How does a small helical protein grip a surface where nonpolar side chains sit among hydroxyl groups and charges? Covering the nonpolar atoms is favorable, but any polar group stripped of water along the way needs a new partner. That is the problem posed by this mostly helical site on a bacterial FAS1 domain-containing protein.

The target sequence is: MSCLASTSAFAGSPPMPTKDIVDTAVSAGSFKTLTTALTAAGLVDTLKGEGPFTVFAPTDEAFAKLPAGTVESLLMPANKQKLTSILTYHVVAGDVKAADVVKLSSAKTLNGQSVKIKAKGSKVMINGATVVTADIATTNGTIHVIDTVLMPK

The starting minibinder, 63 residues long, is: ESEEEIAREMEREFRRKFREMGKEGEDKLYMDFFAFLRRKGIESPAARADFYERFRELMKELQ

All structures and binding changes here come from a computer model's assessment of each variant's interface, not from measurement. Each round alters the baseline, the best design so far. Residues belong to the binder unless identified as the target's.

## Round 1: Y30M/F34N/Y52V

On helix 2, Y30 rests against target M76 and P77, and F34 against target E72 and L75. On helix 3, Y52 touches target T36, A40 and L75, hydrogen bonding to that leucine's backbone.

Relative to the baseline, these substitutions are predicted to strongly disfavor complex formation. No reliable pose emerges. Losing three aromatic rings probably removes much of the packing surface.

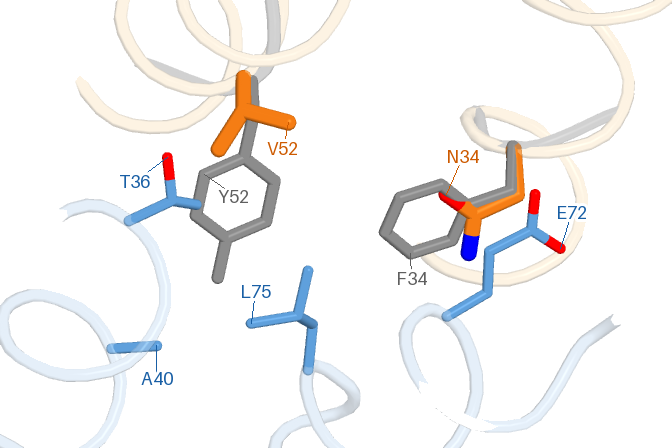
Y52V and F34N are overlaid on the earlier pose near target T36, A40, E72 and L75, with old side chains gray, new ones orange and target residues blue. Here and below, any dashes link polar atoms that lie close in one sampled model; the discussion ignores those that don't recur across predictions.

## Round 2: Y30W/F34H/A49R

Y30 and F34 together cover target E72, L75, M76 and P77, while A49 on helix 3 grazes target K32 and T36.

Following these substitutions, predicted binding is sharply reduced, and the binder's placement is uncertain. Keeping rings may not be enough, or arginine may crowd and repel target K32.

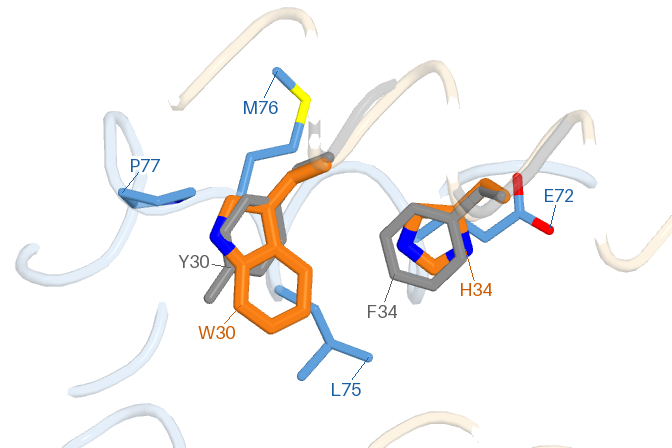
F34H and Y30W are overlaid on the earlier pose beside target E72, L75, M76 and P77.

## Round 3: E26Q/R48N

E26 on helix 2 touches target P77, and R48 on helix 3 forms a salt bridge with target E72.

Versus the baseline, this variant is expected to bind far worse. There is no dependable pose to inspect, but short, neutral asparagine cannot replace the salt bridge, a plausible cost.

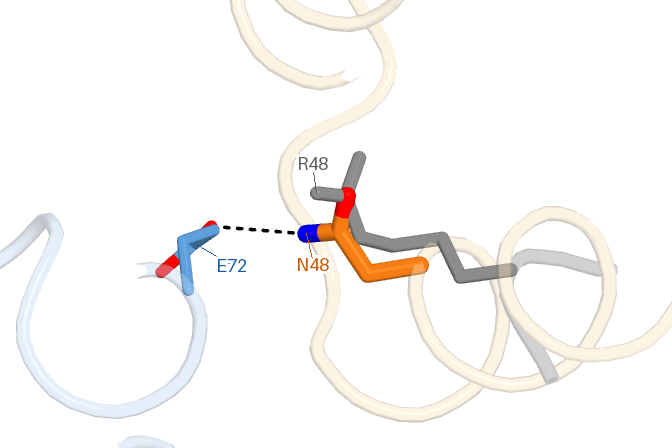
R48N is shown with target E72.

## Round 4: P45D/A49T

P45 on helix 3 lies against target D60, and A49 skims target K32 and T36.

The computed verdict is strongly detrimental, leaving the binding geometry unresolved. Aspartate could repel target D60, and branched threonine may fit poorly in alanine's place.

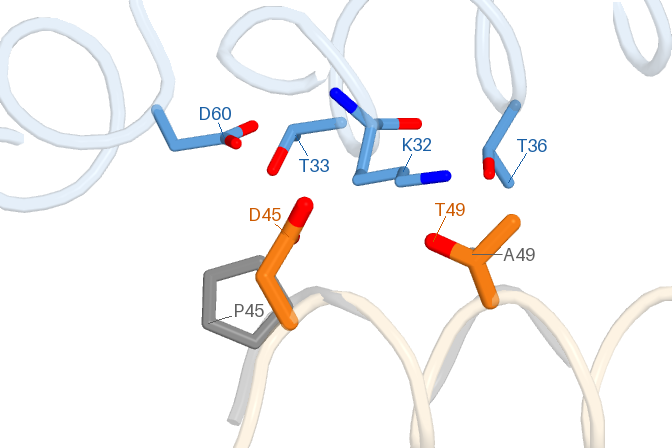
P45D and A49T are overlaid on the earlier pose near target K32, T33, T36 and D60.

## Round 5: Y30I/F34D/P45K

Y30 meets target M76 and P77, F34 meets target E72 and L75, and P45 meets target D60.

In the model, this combination seems to heavily disfavor complex formation, and no clear pose results. Lysine might complement target D60, but any benefit is apparently outweighed by losing two rings and placing an acid near target E72.

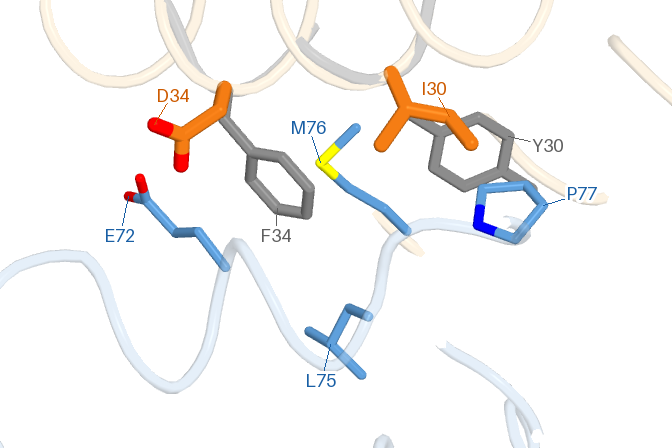
Y30I and F34D are overlaid on the earlier pose with target E72, L75, M76 and P77.

## Round 6: Y30M/A49V

Y30 covers the target's loop residues M76 and P77, whereas A49 only brushes target K32 and T36.

After this pair, predicted binding falls steeply, with no trustworthy pose. Both replacements are nonpolar, suggesting that shape matters: methionine lacks a flat face, and valine is bulkier than alanine and less suited to a helix.

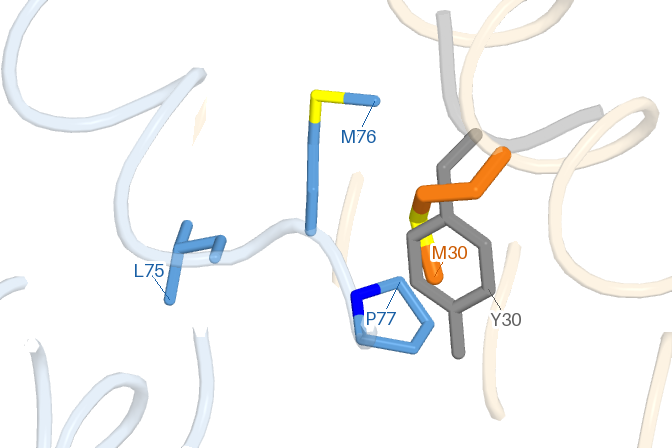
Y30M is shown beside target L75, M76 and P77.

## Round 7: P45M/E53M

P45 touches target D60, while E53, further along helix 3, has no consistent partner.

This variant is predicted to bind better and becomes the baseline. M45 reaches target F63, A64 and V71, and M53 lies across target T36 and T39. F34 adds target M76, and A49 and D50 settle against target K32. D27 loses its packing with target M76 and its hydrogen bond to the target's A78 backbone.

The flexible methionines probably help by burying more nonpolar surface, which even threonine offers through its methyl group. Their contributions cannot be separated.

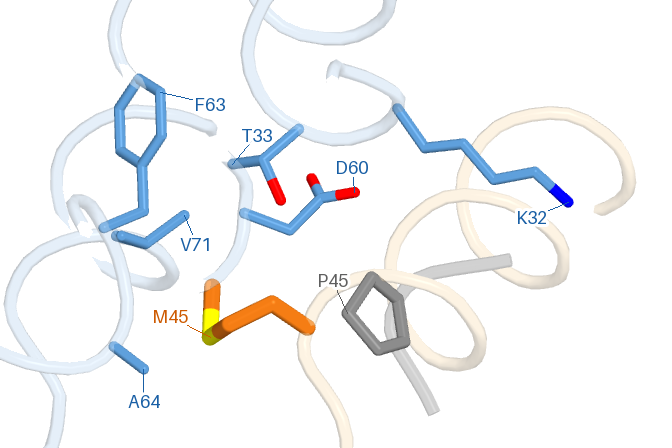
P45M is shown among target K32, T33, D60, F63, A64 and V71.

## Round 8: E26D/Y30W/D50H

E26 touches target P77, Y30 covers target M76 and P77, and D50 forms a salt bridge with target K32.

The prediction is severely unfavorable and yields no credible pose. Both variants containing W30 fare badly, hinting that tryptophan fits poorly, though the shorter acid or lost charge pair could also be responsible.

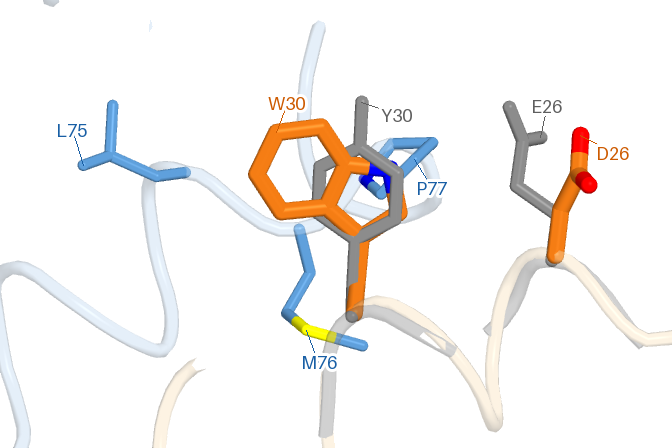
Y30W and E26D are overlaid on the earlier pose near target L75, M76 and P77.

## Round 9: F34H/Y52R

F34 and Y52 both contact target L75, with Y52 also bonding to its backbone. F34 additionally meets target E72 and M76, and Y52 target T36 and A40.

Relative to the baseline, the pair strongly disfavors the modelled complex, whose arrangement becomes uncertain. Histidine and arginine are probably too polar to cover the leucine well.

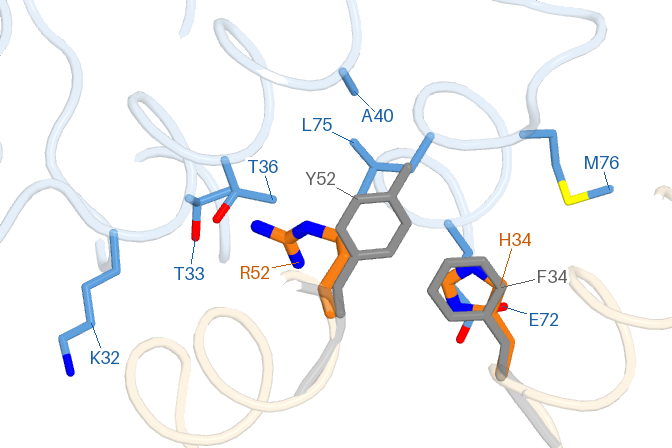
F34H and Y52R are overlaid on the earlier pose around target T36, A40, E72 and L75.

## Round 10: D27N/F34M/R56L

D27 on helix 2 skims target M76, P77 and A78. F34 contacts target E72, L75 and M76, and R56 on helix 3 touches target T39.

Following these substitutions, computed binding is greatly reduced. N27 hydrogen bonds to the target's A78 backbone, L56 retains target T39, and Y30 gains target L75. However, M34 keeps only target E72, M45 loses target F63 and A64, and D50 stops packing against target K32. The lost packing seems to outweigh the added hydrogen bond.

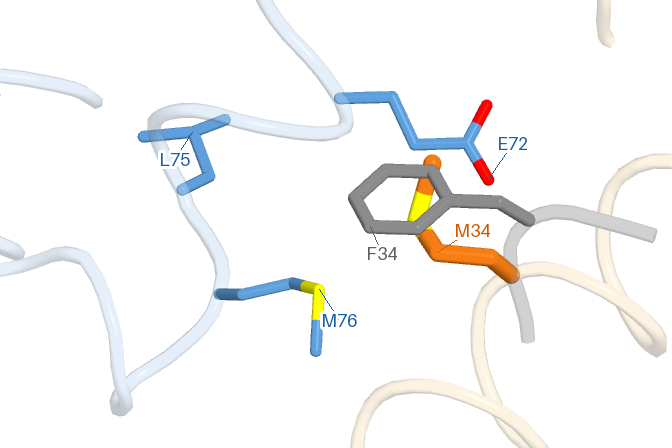
F34M is shown with target E72, L75 and M76.

## Round 11: Y30L/M45F

Y30 spans target M76 and P77, and M45 nestles against target F63, A64 and V71.

Versus the baseline, the variant is expected to bind much worse. L30 holds only target M76, while F45 meets target T33, T36, V71, E72 and L75. F34 loses target L75 and M76, although D27 gains target P77 and A46 gains target D60. The rigid new ring may displace F34, so one residue's extra contacts need not improve the whole interface.

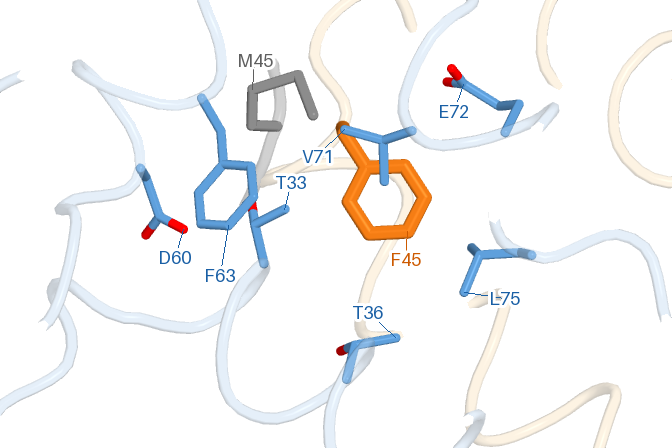
M45F is shown among target T33, T36, D60, F63, V71, E72 and L75.

## Round 12: D27E/Y52F/R56Y

D27 grazes the target loop from M76 to A78, and R56 touches target T39. Y52 contacts target T36, A40 and L75, including the backbone hydrogen bond.

The computed verdict is beneficial, and all three substitutions enter the baseline. E27 reaches target M76, F52 keeps target T36 and L75, and Y56 covers target T39 and A40. The hydrogen bond from position 52 appears dispensable here, perhaps because the longer acid and the new ring supply compensating packing.

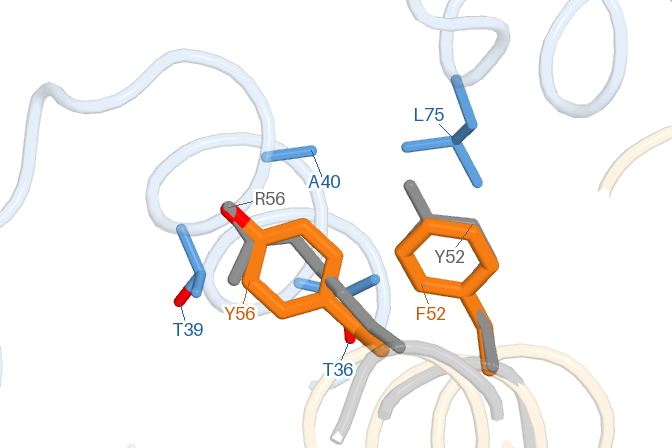
Y52F and R56Y are shown against target T36, T39, A40 and L75.

## Round 13: K28R/M31E/D32L

Of these helix 2 residues, only M31 has a steady partner, target M76.

The substitutions seem to leave predicted complex formation essentially unaffected and are not kept. E31 scarcely reaches target M76, R28 and L32 make no lasting contact, and E27 gains target P77 and A78. The M31 contact may be peripheral.

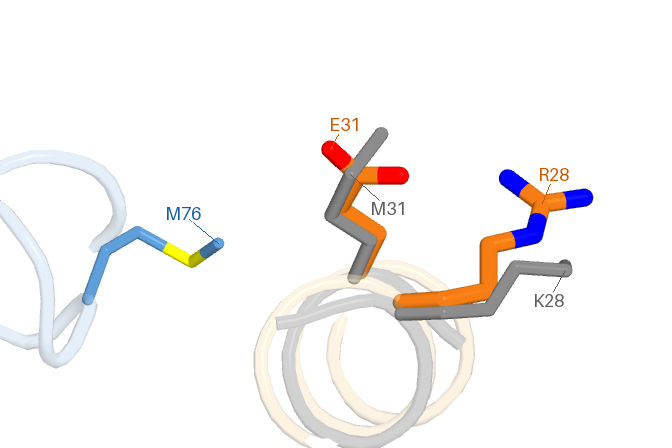
M31E and K28R are shown with target M76.

## Round 14: Y30R/Y56N

Y30 sits against target M76 and P77, and Y56 against target T39 and A40.

With these changes, predicted binding drops sharply and no convincing pose remains. Since earlier baselines manage without tyrosine at 56, Y30R is the likelier cause, though it is not tested alone.

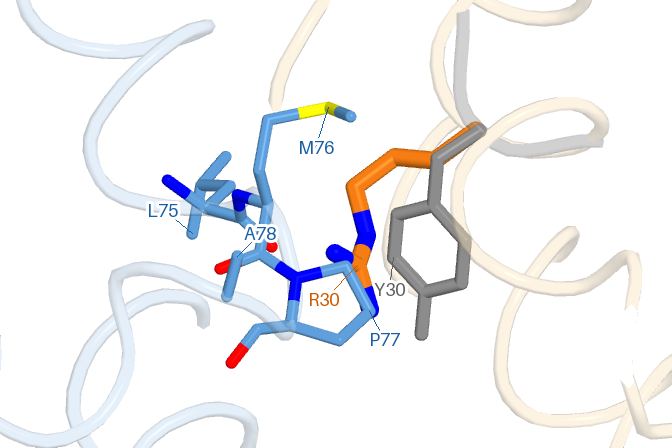
Y30R is overlaid on the earlier pose beside target L75, M76, P77 and A78.

## Round 15: E24K/M31E

E24 lies in a loop without a regular target partner, while M31 touches target M76.

The variant is predicted to bind about as well as the baseline, which stays. K24 finds no partner and E31 only grazes target M76. The charge reversal is probably tolerated because it lies outside the interface.

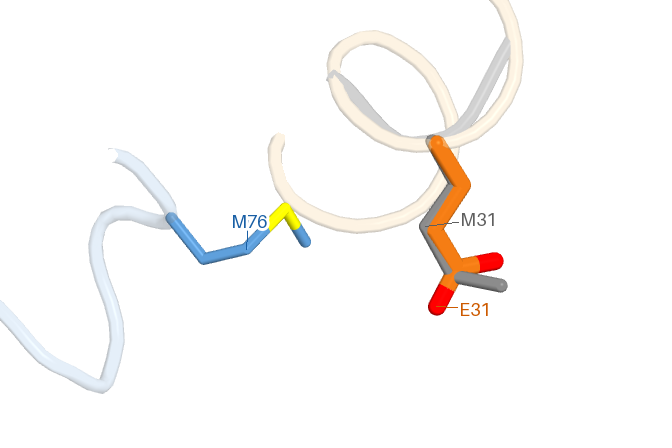
M31E is shown beside target M76.

## Round 16: E27K/F34K/Y56R

E27 meets target M76, F34 covers target E72, L75 and M76, and Y56 covers target T39 and A40.

The model finds this set highly detrimental and cannot place the binder reliably. Lysine at 34 could in principle pair with target E72, but would probably be a poor cover for the neighboring nonpolar side chains.

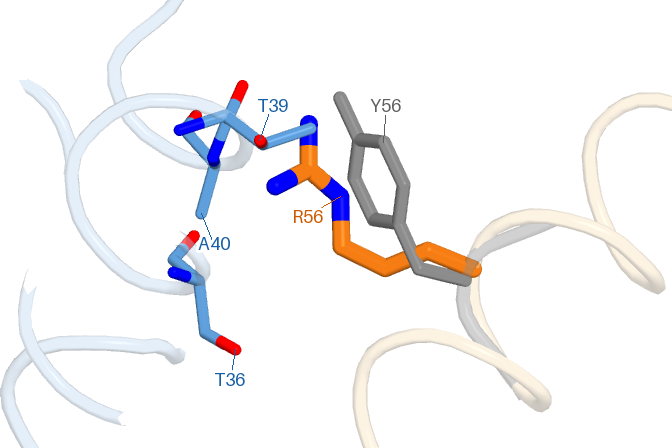
Y56R is overlaid on the earlier pose near target T36, T39 and A40.

## Round 17: E26F/D50A/F52A

E26 touches target P77, D50 pairs with target K32, and F52 presses against target T36 and L75.

Relative to the baseline, these changes are computed to greatly disfavor complex formation, giving no settled pose. The alanines remove a charge and a large ring, either of which could explain the decline, and F26 may contribute.

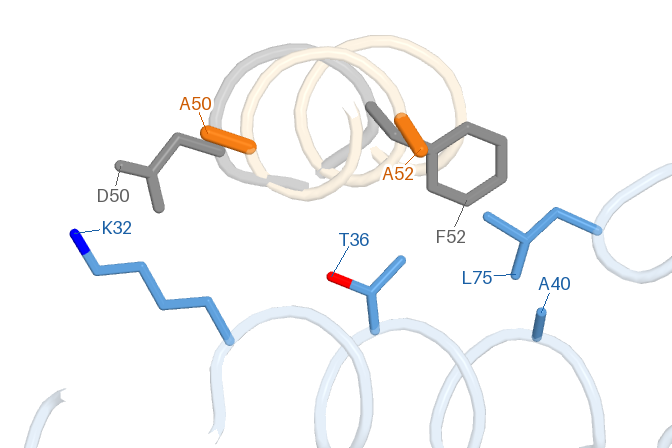
F52A and D50A are shown with target K32, T36, A40 and L75.

## Round 18: E26D/M45L/D50E

E26 meets target P77, M45 contacts target T33, F63, A64 and V71, and D50 pairs with target K32.

Following these conservative substitutions, predicted binding is much reduced. D26 hardly reaches target P77, L45 loses only target T33, and M31 leaves target M76. E50 preserves the salt bridge, and the A49 backbone gains a hydrogen bond to target T36. These modest shifts do not readily explain so large a drop.

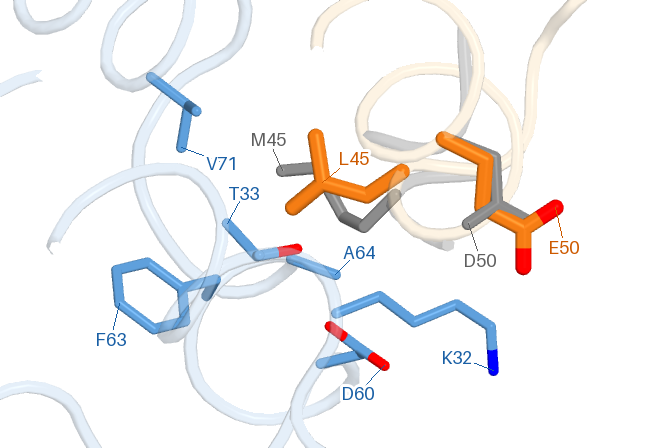
M45L and D50E are shown among target K32, T33, D60, F63, A64 and V71.

## Round 19: F14M/F18Y/M31E

F14 and F18 on helix 1 have no steady target contacts, and M31 touches target M76.

The variant is expected to bind about equally well and is not adopted. M14 and Y18 remain outside the interface, and E31 just brushes target M76. Three neutral results containing M31E suggest that this methionine contributes little.

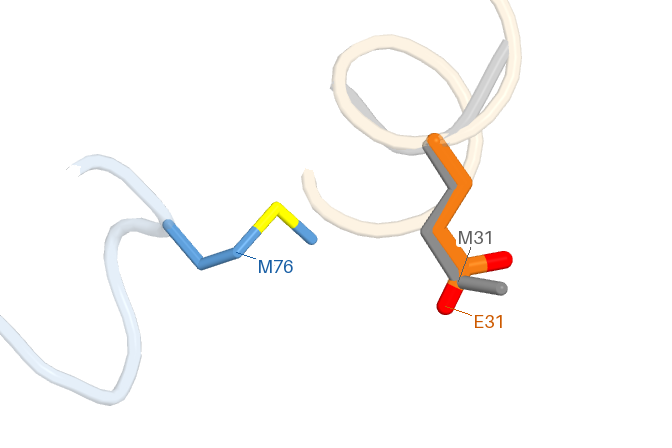
M31E is shown next to target M76.

## What the target asks of a binder

The best design carries D27E/P45M/Y52F/E53M/R56Y, from rounds 7 and 12. It is predicted to bind far better than the start, with a confidently modelled interface.

Its sequence is: ESEEEIAREMEREFRRKFREMGKEGEEKLYMDFFAFLRRKGIESMAARADFFMRFYELMKELQ

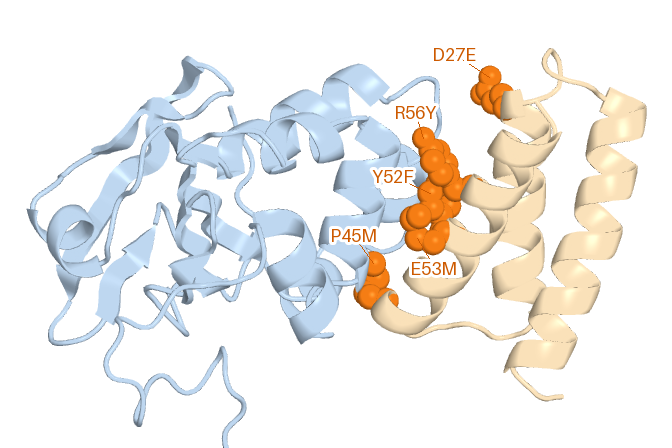
The final complex shows the target in pale blue and the binder in pale orange, with side chains that differ from the start as orange spheres.

The predictions favor broad, well-fitted nonpolar packing from two helices. On helix 2, aromatic Y30 and F34 cover the target's L75, M76 and P77. Every variant replacing either fares far worse, although always alongside other substitutions. On helix 3, the favored arrangement has flexible methionine at 45 reaching target F63, A64 and V71, with F52, M53 and Y56 covering target T36, T39, A40 and L75. Complementary charges complete the interface: R38 and R48 pair with target E72, and D50 with target K32. Glutamates at 26 and 27 have the length to reach the target loop.

The predictions argue against shrinking the interface rings or replacing them with charged or small polar groups, removing the salt bridges, or assuming that leucine or phenylalanine can stand in for M45. They also support keeping position 49 small. Positions 14, 18, 24, 28, 31 and 32 tolerate the substitutions tried, with no predicted gain in binding.